Designing a helical minibinder against the phosphatase CheZ

An arginine stands out at this site on CheZ, a bacterial chemotaxis phosphatase, where it borders a long helical surface rich in leucine, isoleucine and valine. The binder is a 70-residue miniprotein with two helices. All structures and outcomes here are computed predictions, not measurements.

Target: MASANQATQLEAARALVEALEKNDEIAAEEQLTILAKAQESHLFKEVGKLTRELHDSLNNFNLDAKLVDLTQNNMPNTRERLNYVITTTEEAAHKTLGYIDNTLPLAQELRNTAEKIDESWHRFRKKEMNADEFRLLVKEIEEYLPTVKQHADQVHHNLSEMMLAQGFQDLTGQVIRQVISLVEEVEDSLVQLVKVAGKPKQSPNKKEIDPIKAEGPQINAQDNPNVVNNQDDVDDLLSSLGF

Starting binder: LKEILEELVELLEQSIKIYKIHKNRPEEIKKKIGNKGGKARKILEKKIKKYQKEIDFLEYLKDAVEEILQ

Predicted complex (target, then binder):
């Protein structure tokens, strides 16, 4: 009875009540999505228990044709795309962290040199610097300016390479959504199997669950600009850079 | 049916692996910038939490499919 999923459902239900009391439609819709996902997962487990009980008594019907199509077409294609995404993601993560490791010291070196020059410049402004000290300051500045240009070019190159390495993130989300869709198709097939086996007299009106589960929670919440706060643009930039 | 569910578990495992790689990246960057990151640190923490929620959901689905396989 008490499971981690039931505790999560209770927290989401409480948050939904709070959101509705505040007329926060965005927060309310978020909590409804959490509850729908939790109910989908719970239903999948219940169907599994019943399916094992009914294994010997069920005959293949049109359900096998759908399962064959999943096995022959949809799942192998999704597996191939996942393997590509895994390899590409591992390579991108390695490159991105490597460029960050190369870039952070450049920024620290520039800051340290600028502090030294600023201290010397402050002494010059106070007329605390003799001619020999001033010649040294000029030499330091003459070396600093080319160094700044070189480090800025290297930072720009490293940032460009990090952006190139992250070009596959749109594919990652698409492929994982395909996996979730496959789970939903299997769940729907198993639910229909249980309904056929569990009801000697079938009522025809049973379509309401599938359209809501298949379309409502994930795409609309992500595409709704009113749900997005002002920080999402920064999150998108960091994701592009591999963060 | 059994073969389909086994393949679905493998697809979910691969999906979890991908999101773990995505979560590890902001975690490593957060270590590298330390406490000095300010706003960047908060953005990384938000992203880590987002990926962890997706991982938790996929692991729950995987556990459900594995229970059917028994």
């Amino acid at each position: 009875m008490a499971s981690a999923n039931q505790a999560t459902q209770l927290e989401a239900a409480r948050a939904l009540v709070e959101a509705l009391e505040k007329n926060d439609e965005i927060a309310a819709e978020e909590q409804l999505t959490i509850l729908a996902k939790a109910q989908e997962s719970h239903l999948f487990k219940e169907v599994g228990k019943l399916t094992r009980e009914l294994h010997d008594s069920l005959n293949n019907f049109n359900l096998d044709a759908k399962l064959v199509d999943l096995t022959q077409n949809n799942m192998p294609n999704t597996r191939e795309r996942l393997n590509y995404v895994i390899t590409t993601t591992e390579e991108a993560a390695h490159k991105t962290l490597g460029y960050i490791d190369n870039t952070l010291p450049l920024a620290q070196e520039l800051r340290n040199t600028a502090e030294k020059i600023d201290e010397s410049w402050h002494r010059f402004r106070k007329k605390e610097m003799n001619a020999d000290e001033f010649r040294l300051l000029v030499k330091e500045i003459e070396e600093y300016l080319p160094t700044v240009k070189q480090h800025a070019d290297q930072v720009h190159h490293n940032l460009s390479e990090m952006m190139l390495a992250q070009g596959f993130q749109d594919l990652t989300g698409q492929v994982i959504r395909q996996v979730i869709s496959l789970v939903e198709e299997v769940e729907d097939s198993l639910v229909q199997l249980v309904k056929v086996a569990g009801k000697p007299k079938q009522s025809p009106n049973k379509k309401e669950i599938d359209p809501i589960k298949a379309e409502g929670p994930q795409i609309n919440a992500q595409d709704n600009p009113n749900v997005v706060n002002n920080q999402d643009d920064v999150d998108d930039l960091l994701s592009s850079l591999g963060f | 049916l059994k073969e389909i569910l086994e393949e679905l578990v493998e697809l979910l495992e691969q999906s979890i692996k991908i999101y773990k790689i995505h979560k590890n990246r902001p975690e490593e960057i957060k270590k590298k910038i330390g406490n000095k990151g300010g706003k960047a640190r908060k953005i990384l923490e938000k992203k880590i939490k987002k990926y962890q929620k997706e991982i938790d959901f996929l692991e729950y689905l995987k556990d459900a499919v594995e229970e059917i396989l028994q």

Each step modifies the running best, initially the starting binder, and is compared with it. Only improvements carry forward.

Our model suggests that L8A severely hinders recognition of the target. The binder's Leu8, on the first helix, nestles among the target's Met75, Leu182, Val183 and Val186. With alanine there is no reliable pose, probably because a methyl group cannot fill that hydrophobic pocket.

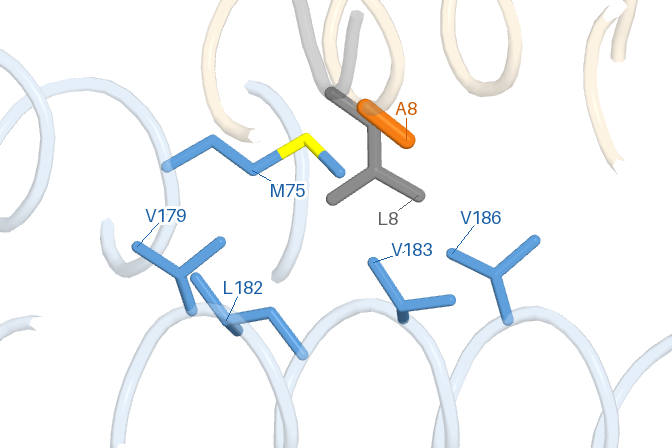
L8A near the target's Met75, Leu182, Val183 and Val186, with the old side chain gray, the new one orange and the target blue. Only one of the repeated predictions is pictured each time, with dashes for its possible hydrogen bonds; a bond that most other predictions lack is treated as absent in the text.

L61K on the binder: predicted binding goes up. This second-helix leucine only grazes the target's Val183, whereas lysine forms a salt bridge with its Glu187, likely a better use of the position. L61K joins the running best.

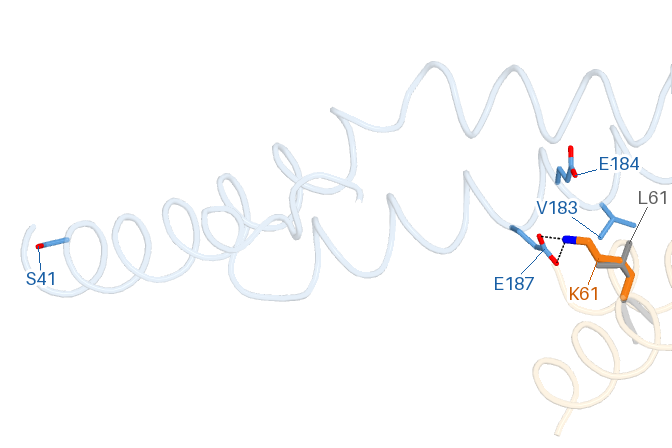
L61K beside the target's Val183 and Glu187.

If you make S15D and K39R, predicted binding drops sharply. The binder's Ser15 lies against the target's Ile176, and aspartate touches Val179 as well, while position 39 has no lasting contact either way. Burying a charge among hydrophobic residues is the likely cost, though the pair isn't separated.

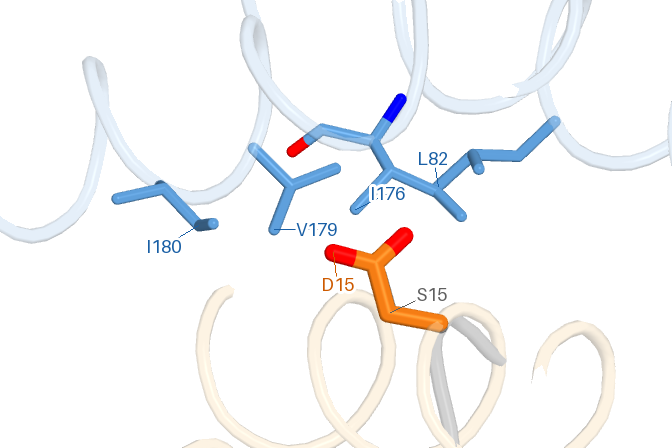
S15D near the target's Ile176 and Val179, with the old binder laid onto the new pose.

Our model suggests that L11V with K39E weakens recognition. The binder's Leu11 reaches the target's Arg79, Leu82 and Val179, and the shorter valine loses Val179. The binder's Ile4 also loses the target's Met75. Position 39 still makes no steady contact, so poorer packing seems the better explanation.

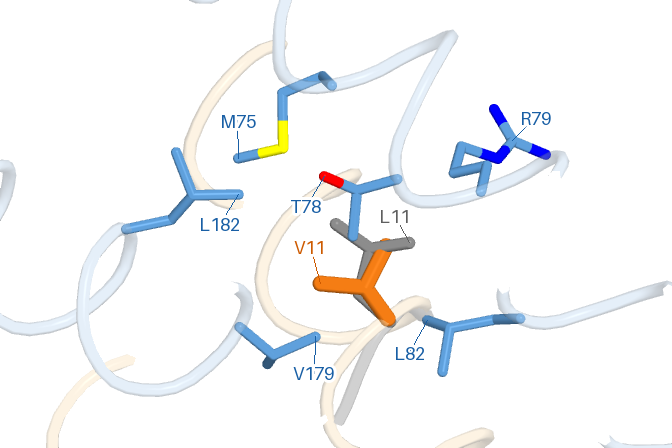
L11V among the target's Arg79, Leu82 and Val179.

E7D and N24Y on the binder: predicted binding is flat. Aspartate keeps Glu7's salt bridge to the target's Arg79 but gives up its packing on Met75, and the new tyrosine merely brushes the target's Leu97. The retained bridge may be why shortening is tolerated.

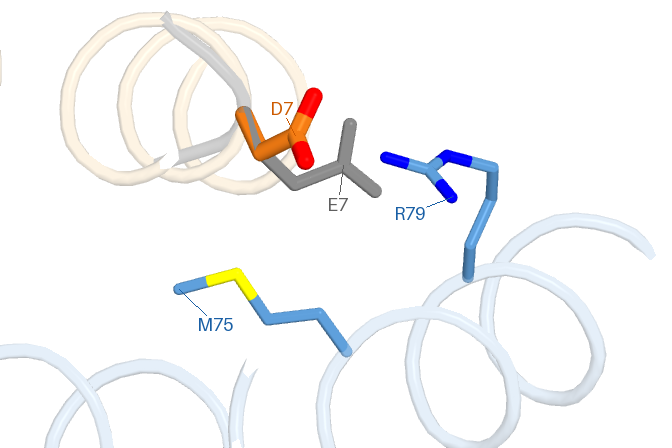
E7D beside the target's Met75 and Arg79, with the old binder laid onto the new pose.

If you make E7F and R25A, predicted binding goes down. Phenylalanine lies against the target's Met75 and Arg79 but cannot form a salt bridge. Alanine loses the hydrogen bonds from the binder's Arg25 to the target's Gln166 and Gly242 backbone, and the pose shifts. Either substitution could be responsible.

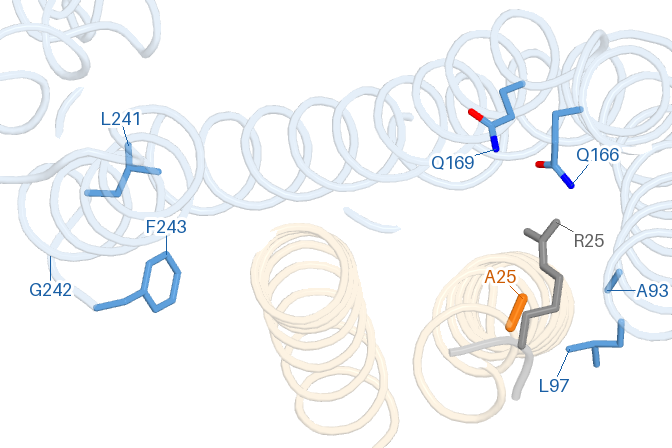
R25A near the target's Leu97, Gln166 and Gly242.

Our model suggests that R25A with I43Y leaves recognition about the same. The binder's Arg25 loses the same hydrogen bonds, and neither residue at position 43 holds a contact. That makes Arg25 look dispensable and points to E7F in the previous step, perhaps because the target's Arg79 prefers a polar partner.

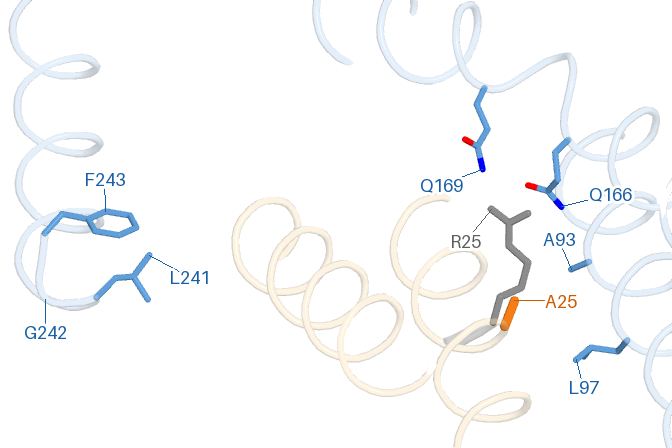
R25A with the target's Leu97, Gln166 and Gly242 nearby.

Y51L and K61F on the binder: predicted binding falls steeply. No dependable pose remains. The binder's Tyr51 hardly touches the target's Phe243, while Lys61 supplies the bridge to the target's Glu187. Losing that bridge may contribute, but the starting binder docks without it, so the bulky ring or the loss of tyrosine may matter too.

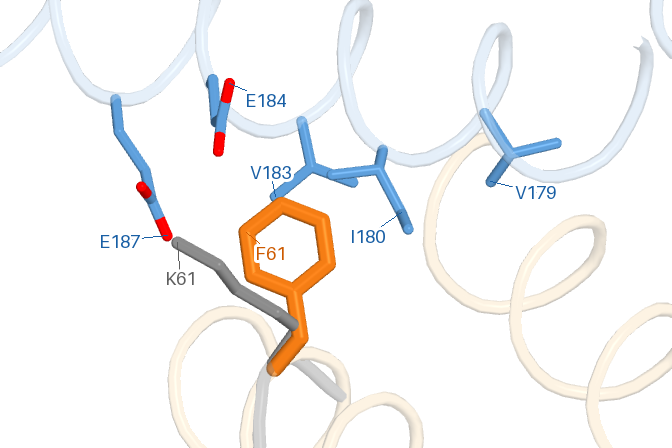
K61F near the target's Val183 and Glu187, with the variant laid onto the earlier pose.

If you make H22Q and R25T, predicted binding goes up. Glutamine keeps histidine's contact with the target's Thr89 and adds a hydrogen bond to Gln169. Threonine trades arginine's contacts for packing on the target's Thr96. Both plausibly suit this more polar end of the site, and they carry forward together with the credit undivided.

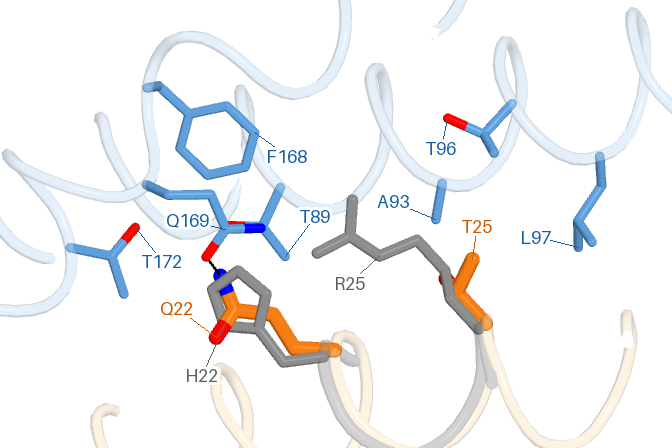
H22Q and R25T near the target's Thr89, Thr96 and Gln169.

Our model suggests that K47E has no real effect on recognition. The binder's Lys47 packs against the target's terminal Phe243 and hydrogen-bonds to its backbone. Glutamate does neither, so that contact appears to contribute little.

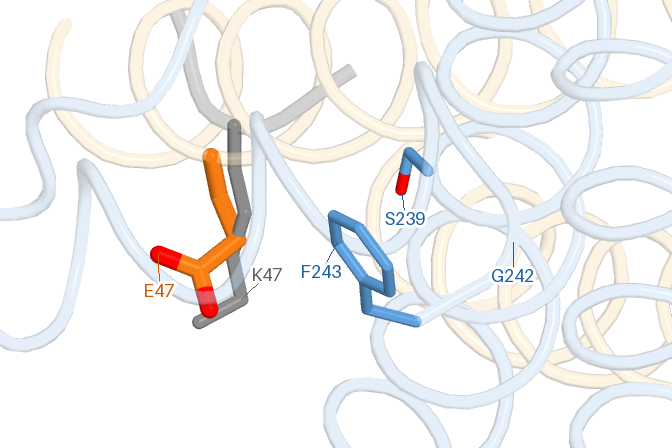
K47E near the target's Phe243.

I43V on the binder: predicted binding holds level. In the running best, Ile43 touches Val234 and Leu238 in the target's tail, and the smaller valine loses both. Again the tail seems to matter little.

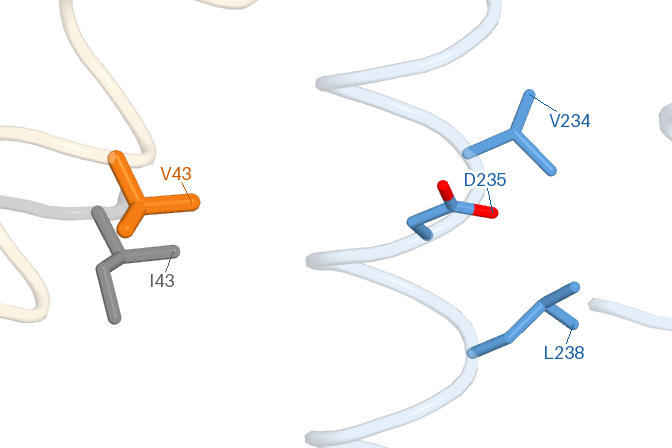
I43V near the target's Val234 and Leu238.

If you make Y19L and Q22I, predicted binding declines. Leucine still meets the target's Ile176 and isoleucine still meets its Thr89, but the hydrogen bond to Gln169 is gone. The pose shifts, and the binder's Ser15, Ile18 and Leu58 all lose the target's Ile176. Either substitution might be unseating that cluster.

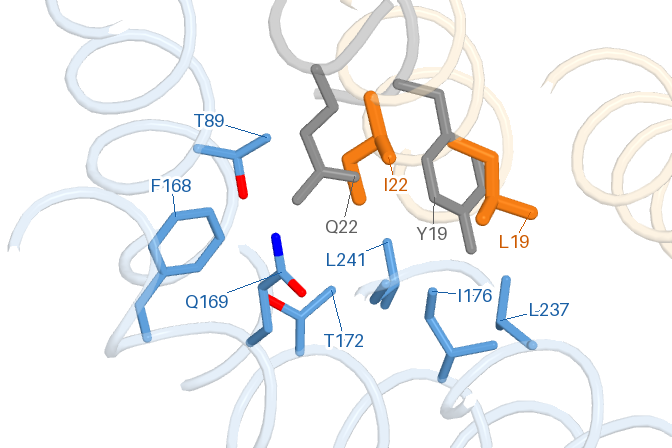
Y19L and Q22I near the target's Thr89, Gln169 and Ile176.

Our model suggests that L1A with F57T makes little difference to recognition. The binder's Leu1 touches the target's Leu190, and its Phe57 touches the target's Ile180. Both smaller replacements let go, so these contacts look peripheral.

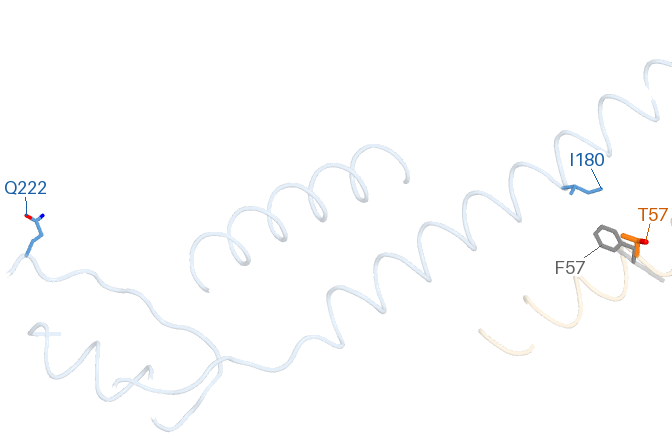
F57T beside the target's Ile180.

E7Q on the binder: predicted binding is essentially unchanged. Glutamine keeps the packing on the target's Met75 and replaces the salt bridge to Arg79 with a hydrogen bond. Alongside the aspartate and phenylalanine variants, this suggests that a polar partner is enough, charged or not.

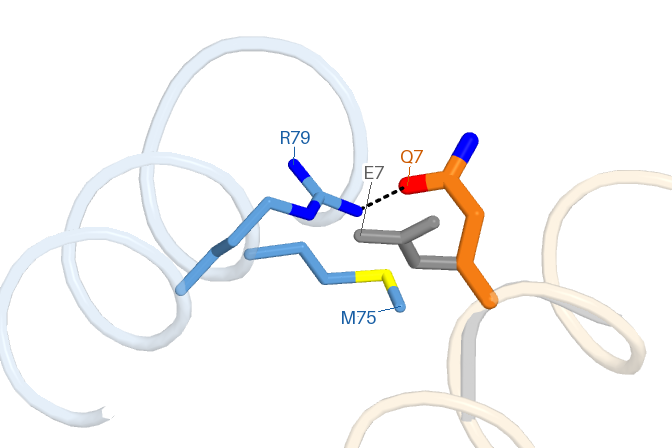
E7Q beside the target's Met75 and Arg79, with the old binder laid onto the new pose.

If you make L1M and Q14M, predicted binding rises. The binder's Met1 keeps leucine's contact with the target's Leu190. Gln14 packs only on the target's Ile86 in the running best, whereas methionine spreads across Arg79, Leu82, Asn83 and Ile86. That flexible, nonpolar chain is the likelier source of the gain, though it isn't tested alone. Both substitutions are kept.

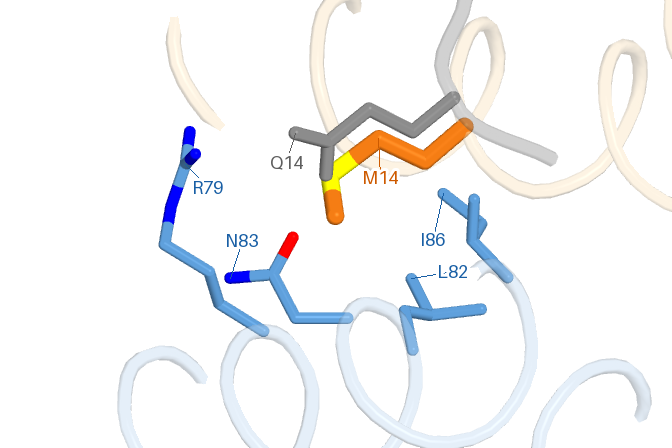
Q14M against the target's Arg79, Leu82, Asn83 and Ile86.

The best design overall carries L1M, Q14M, H22Q, R25T and L61K. It is predicted to bind far better than the start, with a confidently modelled interface.

Final binder: MKEILEELVELLEMSIKIYKIQKNTPEEIKKKIGNKGGKARKILEKKIKKYQKEIDFLEYKKDAVEEILQ

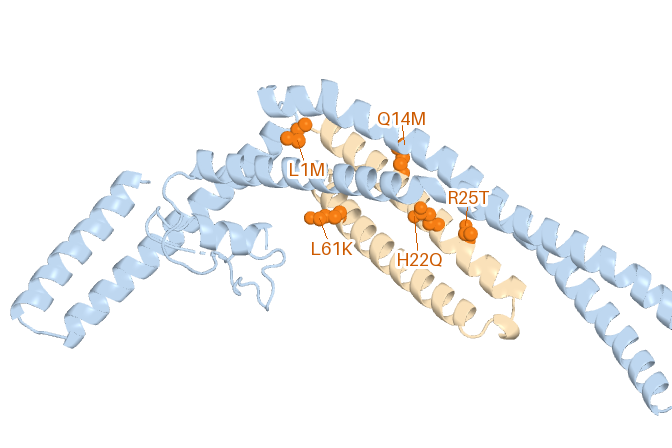
The final complex, with the target pale blue, the binder pale orange and the changed side chains as orange spheres.

For this target, the predictions favor a first helix that fills the hydrophobic surface, with leucines at binder positions 8 and 11, methionine at 14 and a small, uncharged residue at 15. The binder's Ile18, Tyr19 and Leu58 complete the packing around the target's Ile176. At the margins, they favor a polar residue at binder position 7 for the target's Arg79, lysine at 61 for its Glu187, and glutamine at 22 paired with threonine at 25. The Gln169 hydrogen bond is absent from the final model, so don't count on it.

The predictions argue against shrinking the core leucines, putting an acid at 15, or placing phenylalanine at 7 or 61, although only L8A among these is tested alone. Contacts with the target's tail appear to offer little.